Side-chain swaps in a nanobody against a bacteriocin immunity protein

The target is a bacteriocin immunity protein from Lactobacillaceae, possibly a single domain of it. The site lies in its C-terminal half and includes a helical surface and adjoining loops.

Target sequence: MTFKKPDADWLHDSLSELLSNNIISDTEKSIFVSAKKALEKTKNDRSVVSLLKSQLTPLAINQKLTAVSVQFFNELSQRYIGPTGIGGRDVLFNI

Starting nanobody (VHH) sequence: QVQLVESGGGLVQAGGSLRLSCAASGSTFFIVLFGWYRQAPGKQRELVAAIDDDYFYFYADSVKGRFTLSRDNAKNTVYLQMNSLKPEDTAVYYCNVFGQPQYWGQGTQVTVSS

Predicted structure:
């Protein structure tokens, strides 16, 4: 499935790979299944990322993410800086 | 490699205020998720507050309404404003940067006297 946007294609491919890897928790699996379904249905990668961040951040701060999910969370956050994932930070920074 | 330096701790009377800072330095990606943890003598380290790159805030129930997080991304620094301090807030406070690897500061002592 192709969204003609590099980050959206990355997101779809990454969610598919995480779900096929089988080294994730049941909580992580539920989150990623829902995110993949939402991405395929709505094609709105920014809204899916906003939800993913909101669901994964509590797991991160409680040390409950598996290693592959930590890697995914780090990459997701670098590609989608801020609440909308828009380049308000391509600036500083915006950050 | 990231280094974290906490500052702003000290001795304060109950009801007083302190502002902790944690400055991150070194070569790194954009720092997404900062956390503050504390450890009192004889207790396990506990999460106090956390902030991410889209201004998500988490506060432990014991500090809600008294502690406020903020971040300055230009300086790679996170701040913890601690108001209405209580003796039970006495602990070493540690800054954390979430990731793989995770990074921890050396800690800063906060002592609240009655």
């Amino acid at each position: 499935m192709t969204f003609k946007k590099p980050d959206a294609d990355w997101l779809h491919d990454s969610l598919s790979e995480l779900l096929s890897n089988n080294i994730i928790s049941d909580t992580e699996k539920s989150i990623f299944v829902s995110a993949k379904k939402a991405l395929e249905k709505t094609k709105n990668d920014r809204s899916v990322v906003s939800l993913l961040k909101s669901q994964l951040t509590p797991l991160a701060i409680n040390q409950k993410l598996t290693a592959v999910s930590v890697q995914f969370f780090n990459e997701l956050s670098q590609r989608y800086i801020g609440p909308t994932g828009i380049g308000g930070r391509d600036v500083l920074f915006n950050i | 490699q990231v280094q974290l330096v906490e500052s702003g701790g000290g001795l304060v009377q109950a009801g007083g205020s302190l502002r902790l800072s944690c400055a991150a330095s070194g070569s790194t990606f954009f720092i997404v998720l900062f956390g503050w943890y504390r450890q009192a003598p004889g207790k396990q380290r506990e999460l106090v507050a956390a902030i991410d790159d889209d201004y998500f805030y988490f506060y432990a129930d014991s500090v809600k309404g008294r502690f406020t997080l903020s971040r300055d991304n230009a300086k790679n620094t996170v701040y913890l404003q601690m108001n209405s301090l209580k003796p039970e807030d006495t602990a070493v406070y540690y800054c954390n940067v979430f990731g793989q690897p995770q990074y921890w500061g050396q800690g800063t002592q906060v002592t609240v006297s009655s």

All structures and binding effects described here are computed, and none is measured. Residues are numbered sequentially along each chain, without an antibody numbering scheme.

Initially, binder L33, Y37, L47, A50 and F58 surround target I61. CDR1 also meets target S77, Q78 and I81, CDR2 reaches target K53 and G82, and CDR3 lies against target V70 and F73. Each mutant is made from, and compared with, the best design so far, called the reference. Swaps are carried forward only where stated.

Mutant 1. The T28G variant is predicted to bind the target worse. Binder T28, in CDR1, has no stable target contact, yet the mutant cannot be placed reliably. Contacts do not explain this, although glycine may loosen the loop.

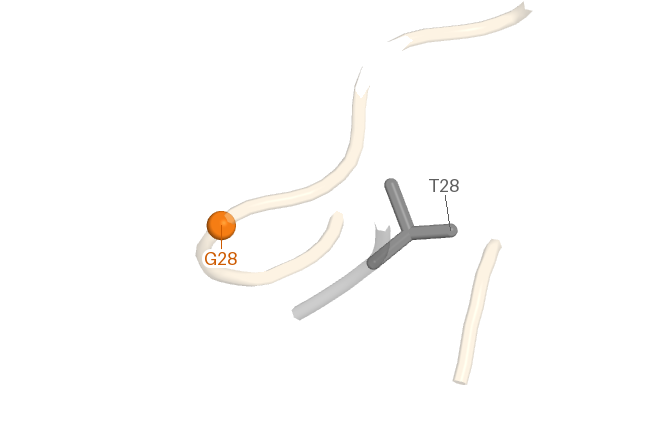
T28G is overlaid on the reference pose, old side chain gray and new residue orange, with no target residue (blue in other close-ups) near enough to draw. Dashes in these pictures mark polar contacts in a single prediction; only those that persist from model to model count as bonds in the text.

Mutant 2. Owing to D53M+D54F, the modelled complex weakens. In the reference CDR2, D53 forms a salt bridge with target K53 and a hydrogen bond to the backbone of target G82, which binder D54 also touches. The mutant has no dependable pose. Methionine cannot replace the carboxylate, a plausible cause, but the swaps are not separated.

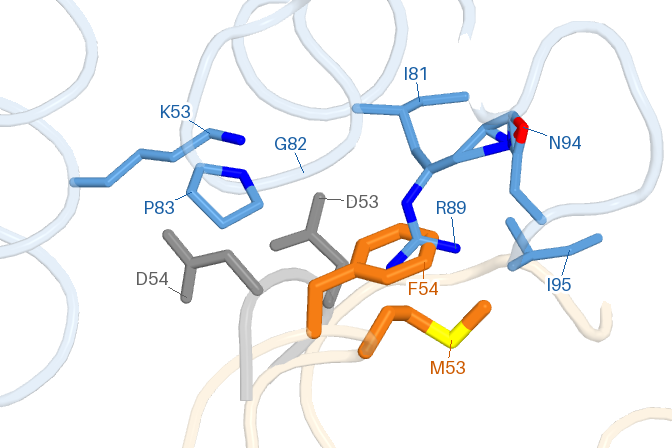
D53M+D54F is overlaid on the reference pose near target K53, I81, G82 and P83.

Mutant 3. The binder receives F58E, and the predicted outcome is essentially no change. Glutamate rests against target I61 as phenylalanine did, suggesting that this CDR2 contact does not require an aromatic ring.

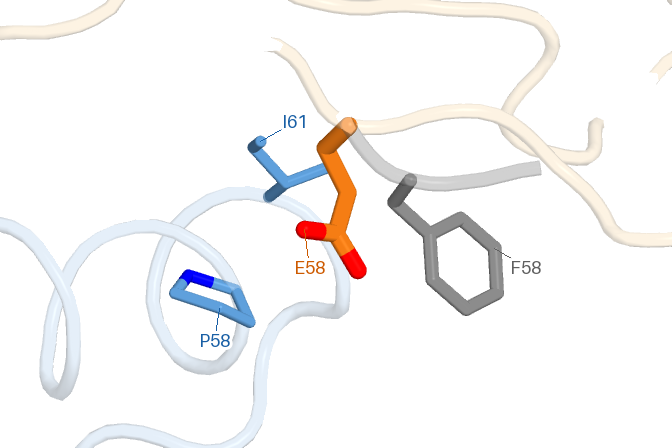
F58E is shown with target P58 and I61.

Mutant 4. The Y55E mutant looks about level with the reference in prediction. Neither residue at this CDR2 position contacts the target consistently, which fits the indifference to an added charge.

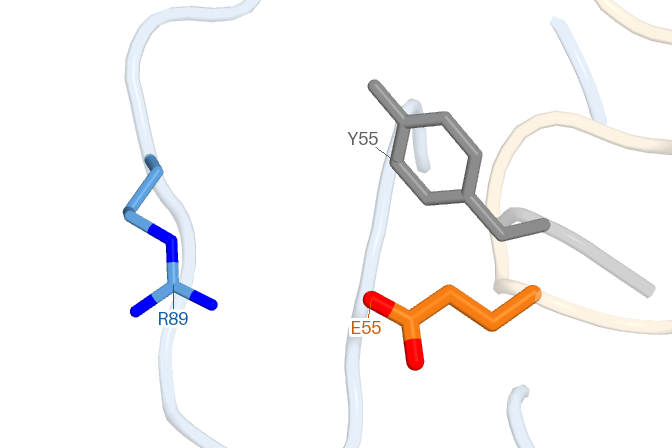
Y55E is shown with target R89.

Mutant 5. Within the binder, D54E+F98V decreases predicted affinity. Binder D54 originally touches target G82, while F98, in CDR3, fills a hydrophobic patch of target A60, L65, V70 and F73. The mutant's placement is uncertain. Valine may be too short for that patch, though the longer acid could also contribute.

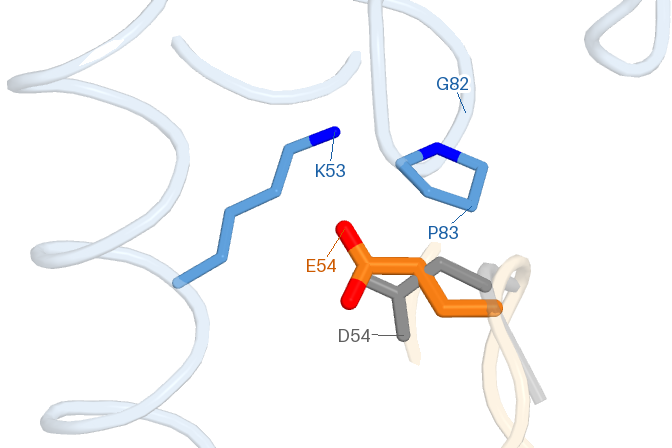
D54E is shown with target K53, G82 and P83.

Mutant 6. The F56N variant is predicted to bind better. Binder F56, in CDR2, lies against target T57, whereas asparagine makes no persistent contact here. The lost contact does not explain the gain; perhaps a bulky ring is poorly accommodated beside the small, polar threonine. F56N is carried forward in the new reference.

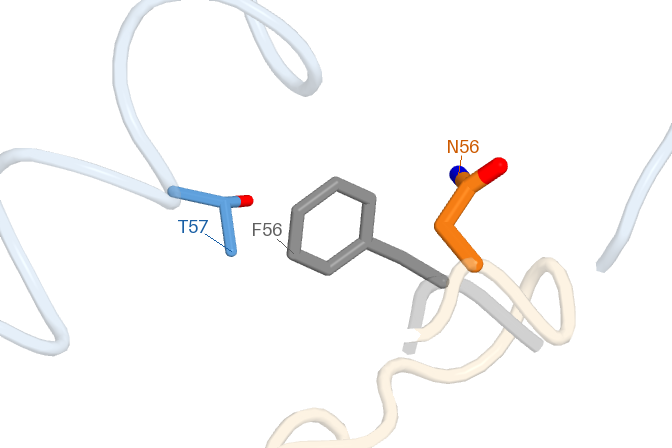
F56N is shown with target T57.

Mutant 7. Owing to F98V, the computed complex weakens greatly. The ring that spans target A60, L65, V70 and F73 is removed, and no reliable pose remains. This single swap isolates binder position 98: valine is also hydrophobic, so the patch probably needs the reach and flat surface of phenylalanine.

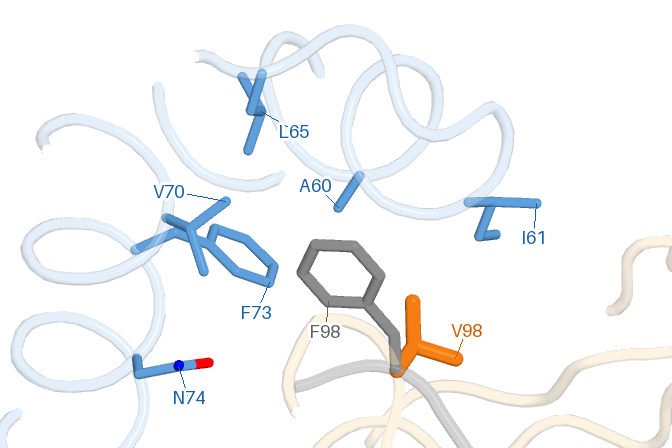
F98V is shown with target A60, L65, V70 and F73.

Mutant 8. The binder receives V32G+A50L, and the predicted outcome is a steep decline. In the reference, binder V32 meets target S77 and binder A50 meets target I61; the mutant's contacts cannot be assigned. Leucine may crowd a space suited to a methyl group, or glycine may slacken CDR1.

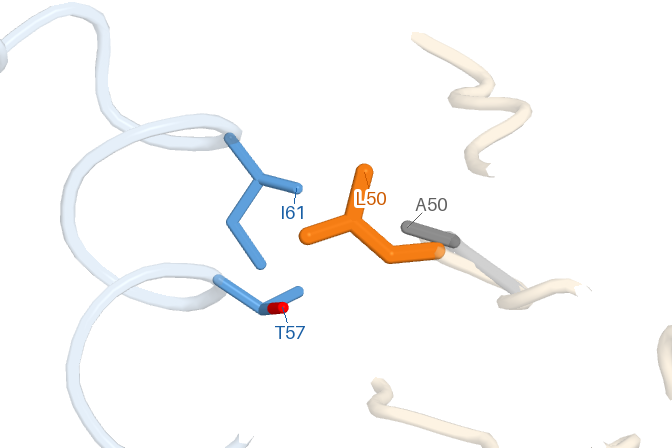
A50L is overlaid on the reference pose beside target T57 and I61.

Mutant 9. The Y55G mutant looks like a step backward in prediction. Binder Y55 has no lasting contact to lose, yet the binding mode becomes uncertain. Since glutamate was tolerated earlier, added backbone freedom in this version of CDR2 is a likelier cause than loss of the ring.

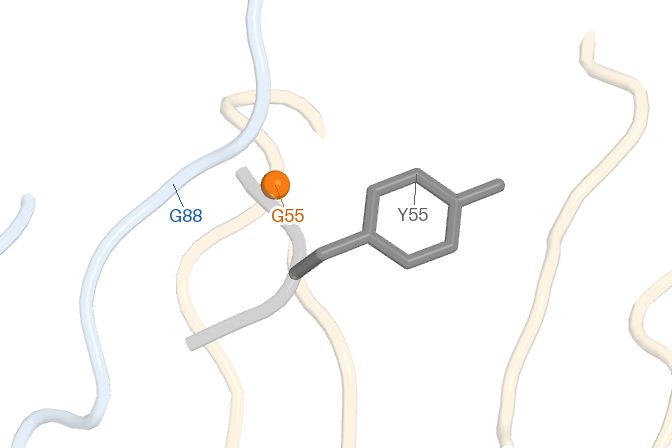
Y55G is shown with target G88.

Mutant 10. Within the binder, F30N+F98I sharply decreases predicted affinity. Binder F30, in CDR1, normally leans on target I81 and hydrogen-bonds through its backbone to target Q78, while binder F98 covers the hydrophobic patch. No convincing pose survives. Losing both rings probably costs nonpolar packing, in shares that cannot be apportioned.

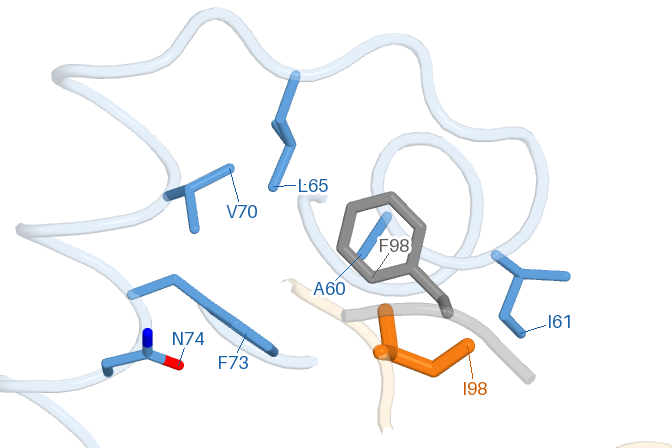
F98I is shown with target A60, L65, V70 and F73.

Mutant 11. The F98V+Q100S variant is predicted to bind far worse. Both original CDR3 residues touch target V70, and the shorter pair yields no trustworthy arrangement. F98V alone suffices for a large decline, so Q100S can only be said to offer no rescue.

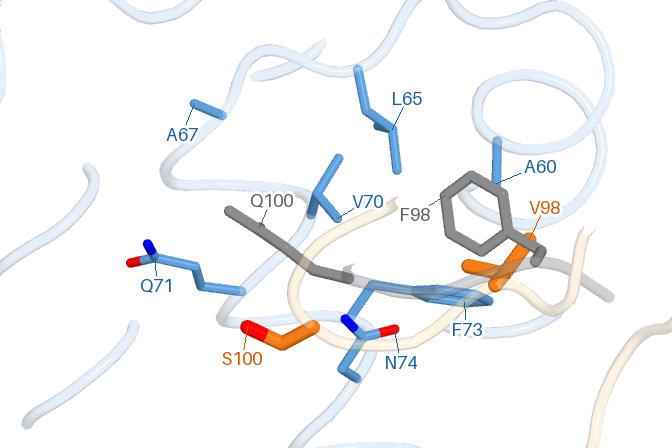
F98V+Q100S is shown with target A60, L65, A67, V70 and F73.

Mutant 12. Owing to D53Y+F58H, the modelled complex weakens. Binder Y53 lies against target K53 and F73, without aspartate's salt bridge or hydrogen bond. Binder H58 keeps target I61 but loses T57 and P58. The pose shifts: binder A24 and I31 reach target F93, and binder V32 reaches target F73, while binder L33 leaves target T57 and F73. The added packing apparently fails to repay these losses.

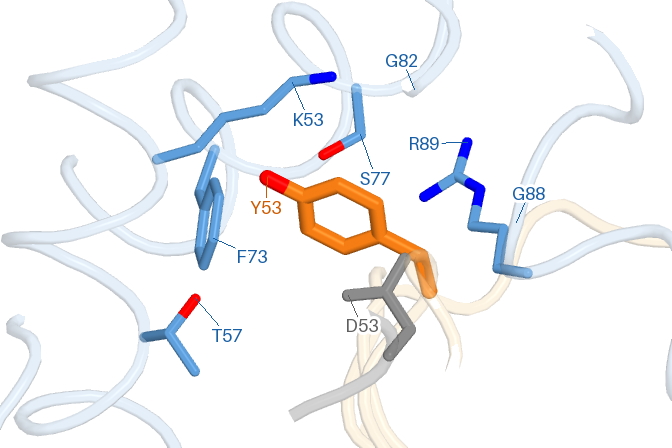
D53Y is shown with target K53, T57, F73 and G82.

Mutant 13. The binder receives L33N+F98L, and the predicted outcome is a decline. Binder L33, in CDR1, contacts target T57, I61 and F73, adjoining the patch under binder F98. The mutant cannot be positioned with confidence. A polar amide probably suits this largely nonpolar surface poorly, and leucine may replace the ring imperfectly.

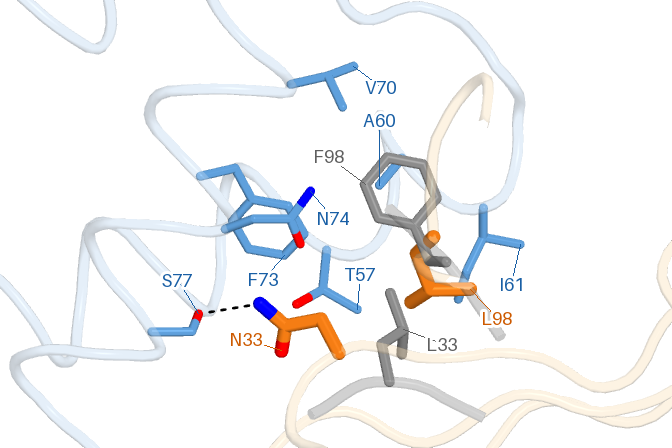
L33N+F98L is shown with target T57, A60, I61, V70 and F73.

Mutant 14. The F30L+A50L mutant looks like a large step backward in prediction. The swaps shrink the side chain on target I81 and enlarge the one on target I61, leaving the pose unresolved. Both mutants containing A50L fare far worse, consistent with crowding, although neither isolates it.

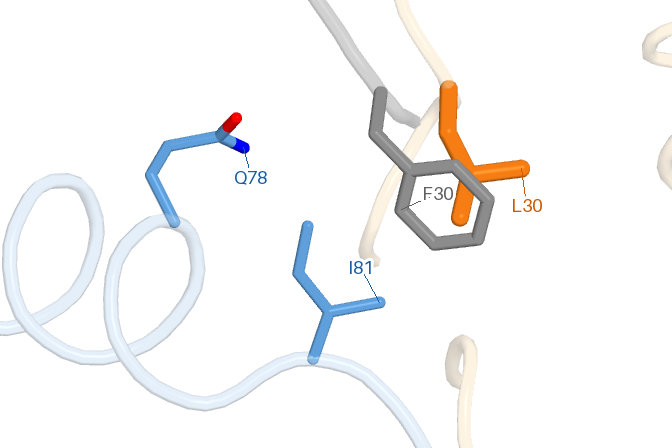
F30L is overlaid on the reference pose beside target Q78 and I81.

Mutant 15. Within the binder, V32S+F58D increases predicted affinity. Serine only grazes target S77, where valine packed. Aspartate merely brushes target I61 and N62, whereas the ring covered T57, P58 and I61. Binder D52 now packs against and hydrogen-bonds to target T57, which binder L33 releases, and binder D54 meets target K53. Reduced bulk may let CDR2 settle more favorably. Both swaps enter the reference.

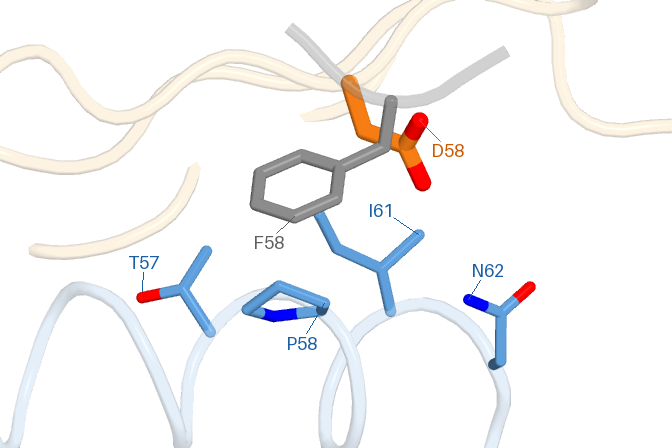
F58D is shown with target T57, P58, I61 and N62.

Mutant 16. Owing to D53S+G99A, the computed complex weakens greatly. Serine lacks the charge that pairs binder D53 with target K53, and alanine adds bulk where G99, in CDR3, skims target N74. No clear pose emerges. Either the missing salt bridge or a constrained CDR3 could be responsible.

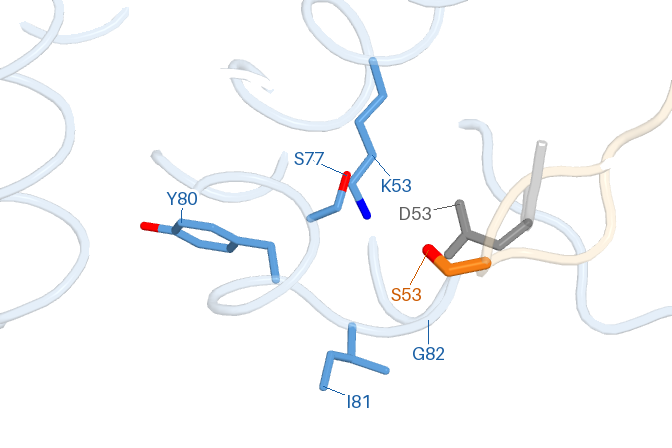
D53S is shown with target K53, S77, I81 and G82.

Mutant 17. The binder receives S32A+Y55G, and the predicted outcome is a large improvement. Binder position 32 exchanges a glancing contact with target S77 for packing against F73. Position 55 gives up target P83, which tyrosine touches in this reference, and lightly meets F93 and I95. The pose shifts, bringing binder L33 onto target A60 and binder I51 onto target F93 and I95. Glycine, unfavorable alone in mutant 9, may here help CDR2 reach this hydrophobic strand, but its effect is not separated from alanine's. Both swaps are carried forward.

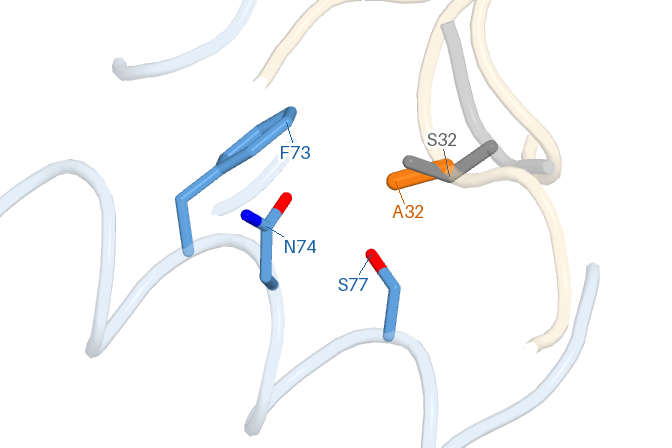
S32A is shown with target F73, N74 and S77.

Mutant 18. The D53S+F98V mutant looks like a major setback in prediction. It removes both the charge facing target K53 and the ring on target A60, L65, V70 and F73, and its placement is unreliable. The recently gained strand contacts apparently cannot compensate.

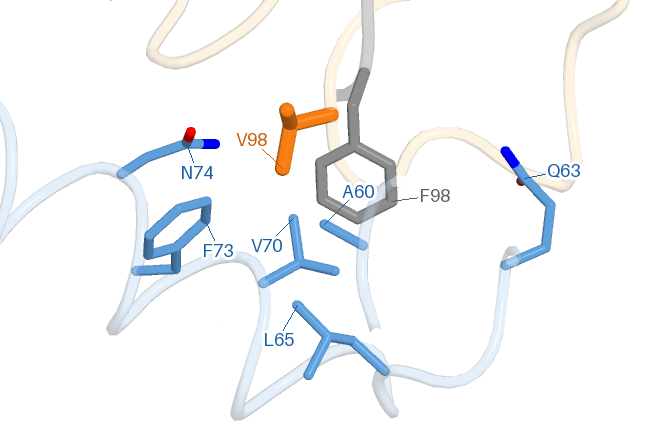
F98V is shown with target A60, Q63, L65, V70 and F73.

Mutant 19. Within the binder, D54F+Y59Q increases predicted affinity. Where D54 touched only target K53, phenylalanine spreads over target S50, K53, I81, G82 and P83. Binder Q59, also in CDR2, retains packing against target I95 but loses tyrosine's hydrogen bond to its backbone. As the pose shifts, binder F30 gains target G85, binder L33 trades target A60 for T57, and binder D53 forms a backbone hydrogen bond with target T84. Binder A32 leaves target F73, and binder L69 loses a backbone bond to target I95. The ring's broad packing plausibly helps, though it is not isolated; in mutant 2, D54F came in an earlier background and without D53. Both swaps are kept.

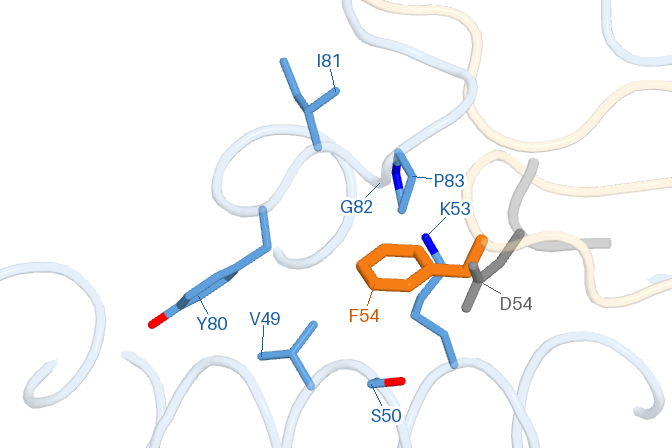
D54F is shown with target S50, K53, I81, G82 and P83.

The best design overall is mutant 19, which carries V32A+D54F+Y55G+F56N+F58D+Y59Q and is predicted to bind far better than the starting nanobody.

Final sequence: QVQLVESGGGLVQAGGSLRLSCAASGSTFFIALFGWYRQAPGKQRELVAAIDDFGNYDQADSVKGRFTLSRDNAKNTVYLQMNSLKPEDTAVYYCNVFGQPQYWGQGTQVTVSS

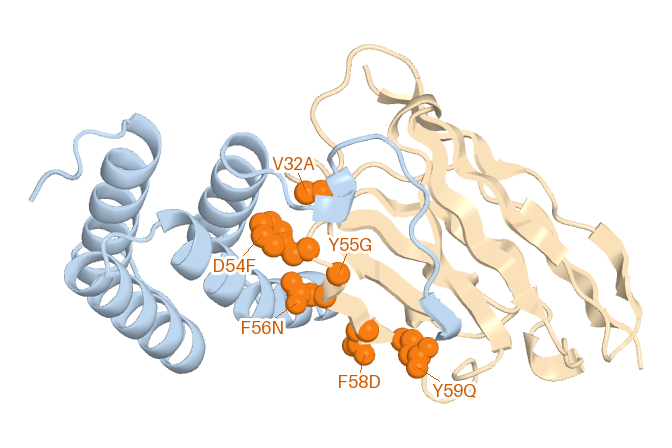
The whole final complex is shown with the target pale blue, the binder pale orange and side chains that differ from the start as orange spheres.

Against this target, the predictions most clearly favor phenylalanine at binder position 98, over target A60, V70 and F73. They also favor aspartate at binder position 53, paired with target K53 and the G82 backbone; every mutant replacing it declines, although each has a second swap. Target I61 remains enclosed by nonpolar binder L33, L47 and a small A50, with binder Y37 bonding to its backbone. Binder F30 covers target I81, and binder D52 bonds to target T57.

Around this core, the favored combination has an aromatic residue at binder position 54, small residues at 32 and 55, and polar residues in place of rings at 56, 58 and 59. The resulting model engages target F93 and I95 through binder I51, Y57 and Q59, with backbone hydrogen bonds from framework G65 and L69. The predictions argue against aliphatic replacements for binder F98 and, less directly, against losing the charge at 53, enlarging 50, shrinking 30 or making 33 polar. Glycine warrants caution even at binder positions without target contacts, since it is favored at 55 only in combination with other swaps.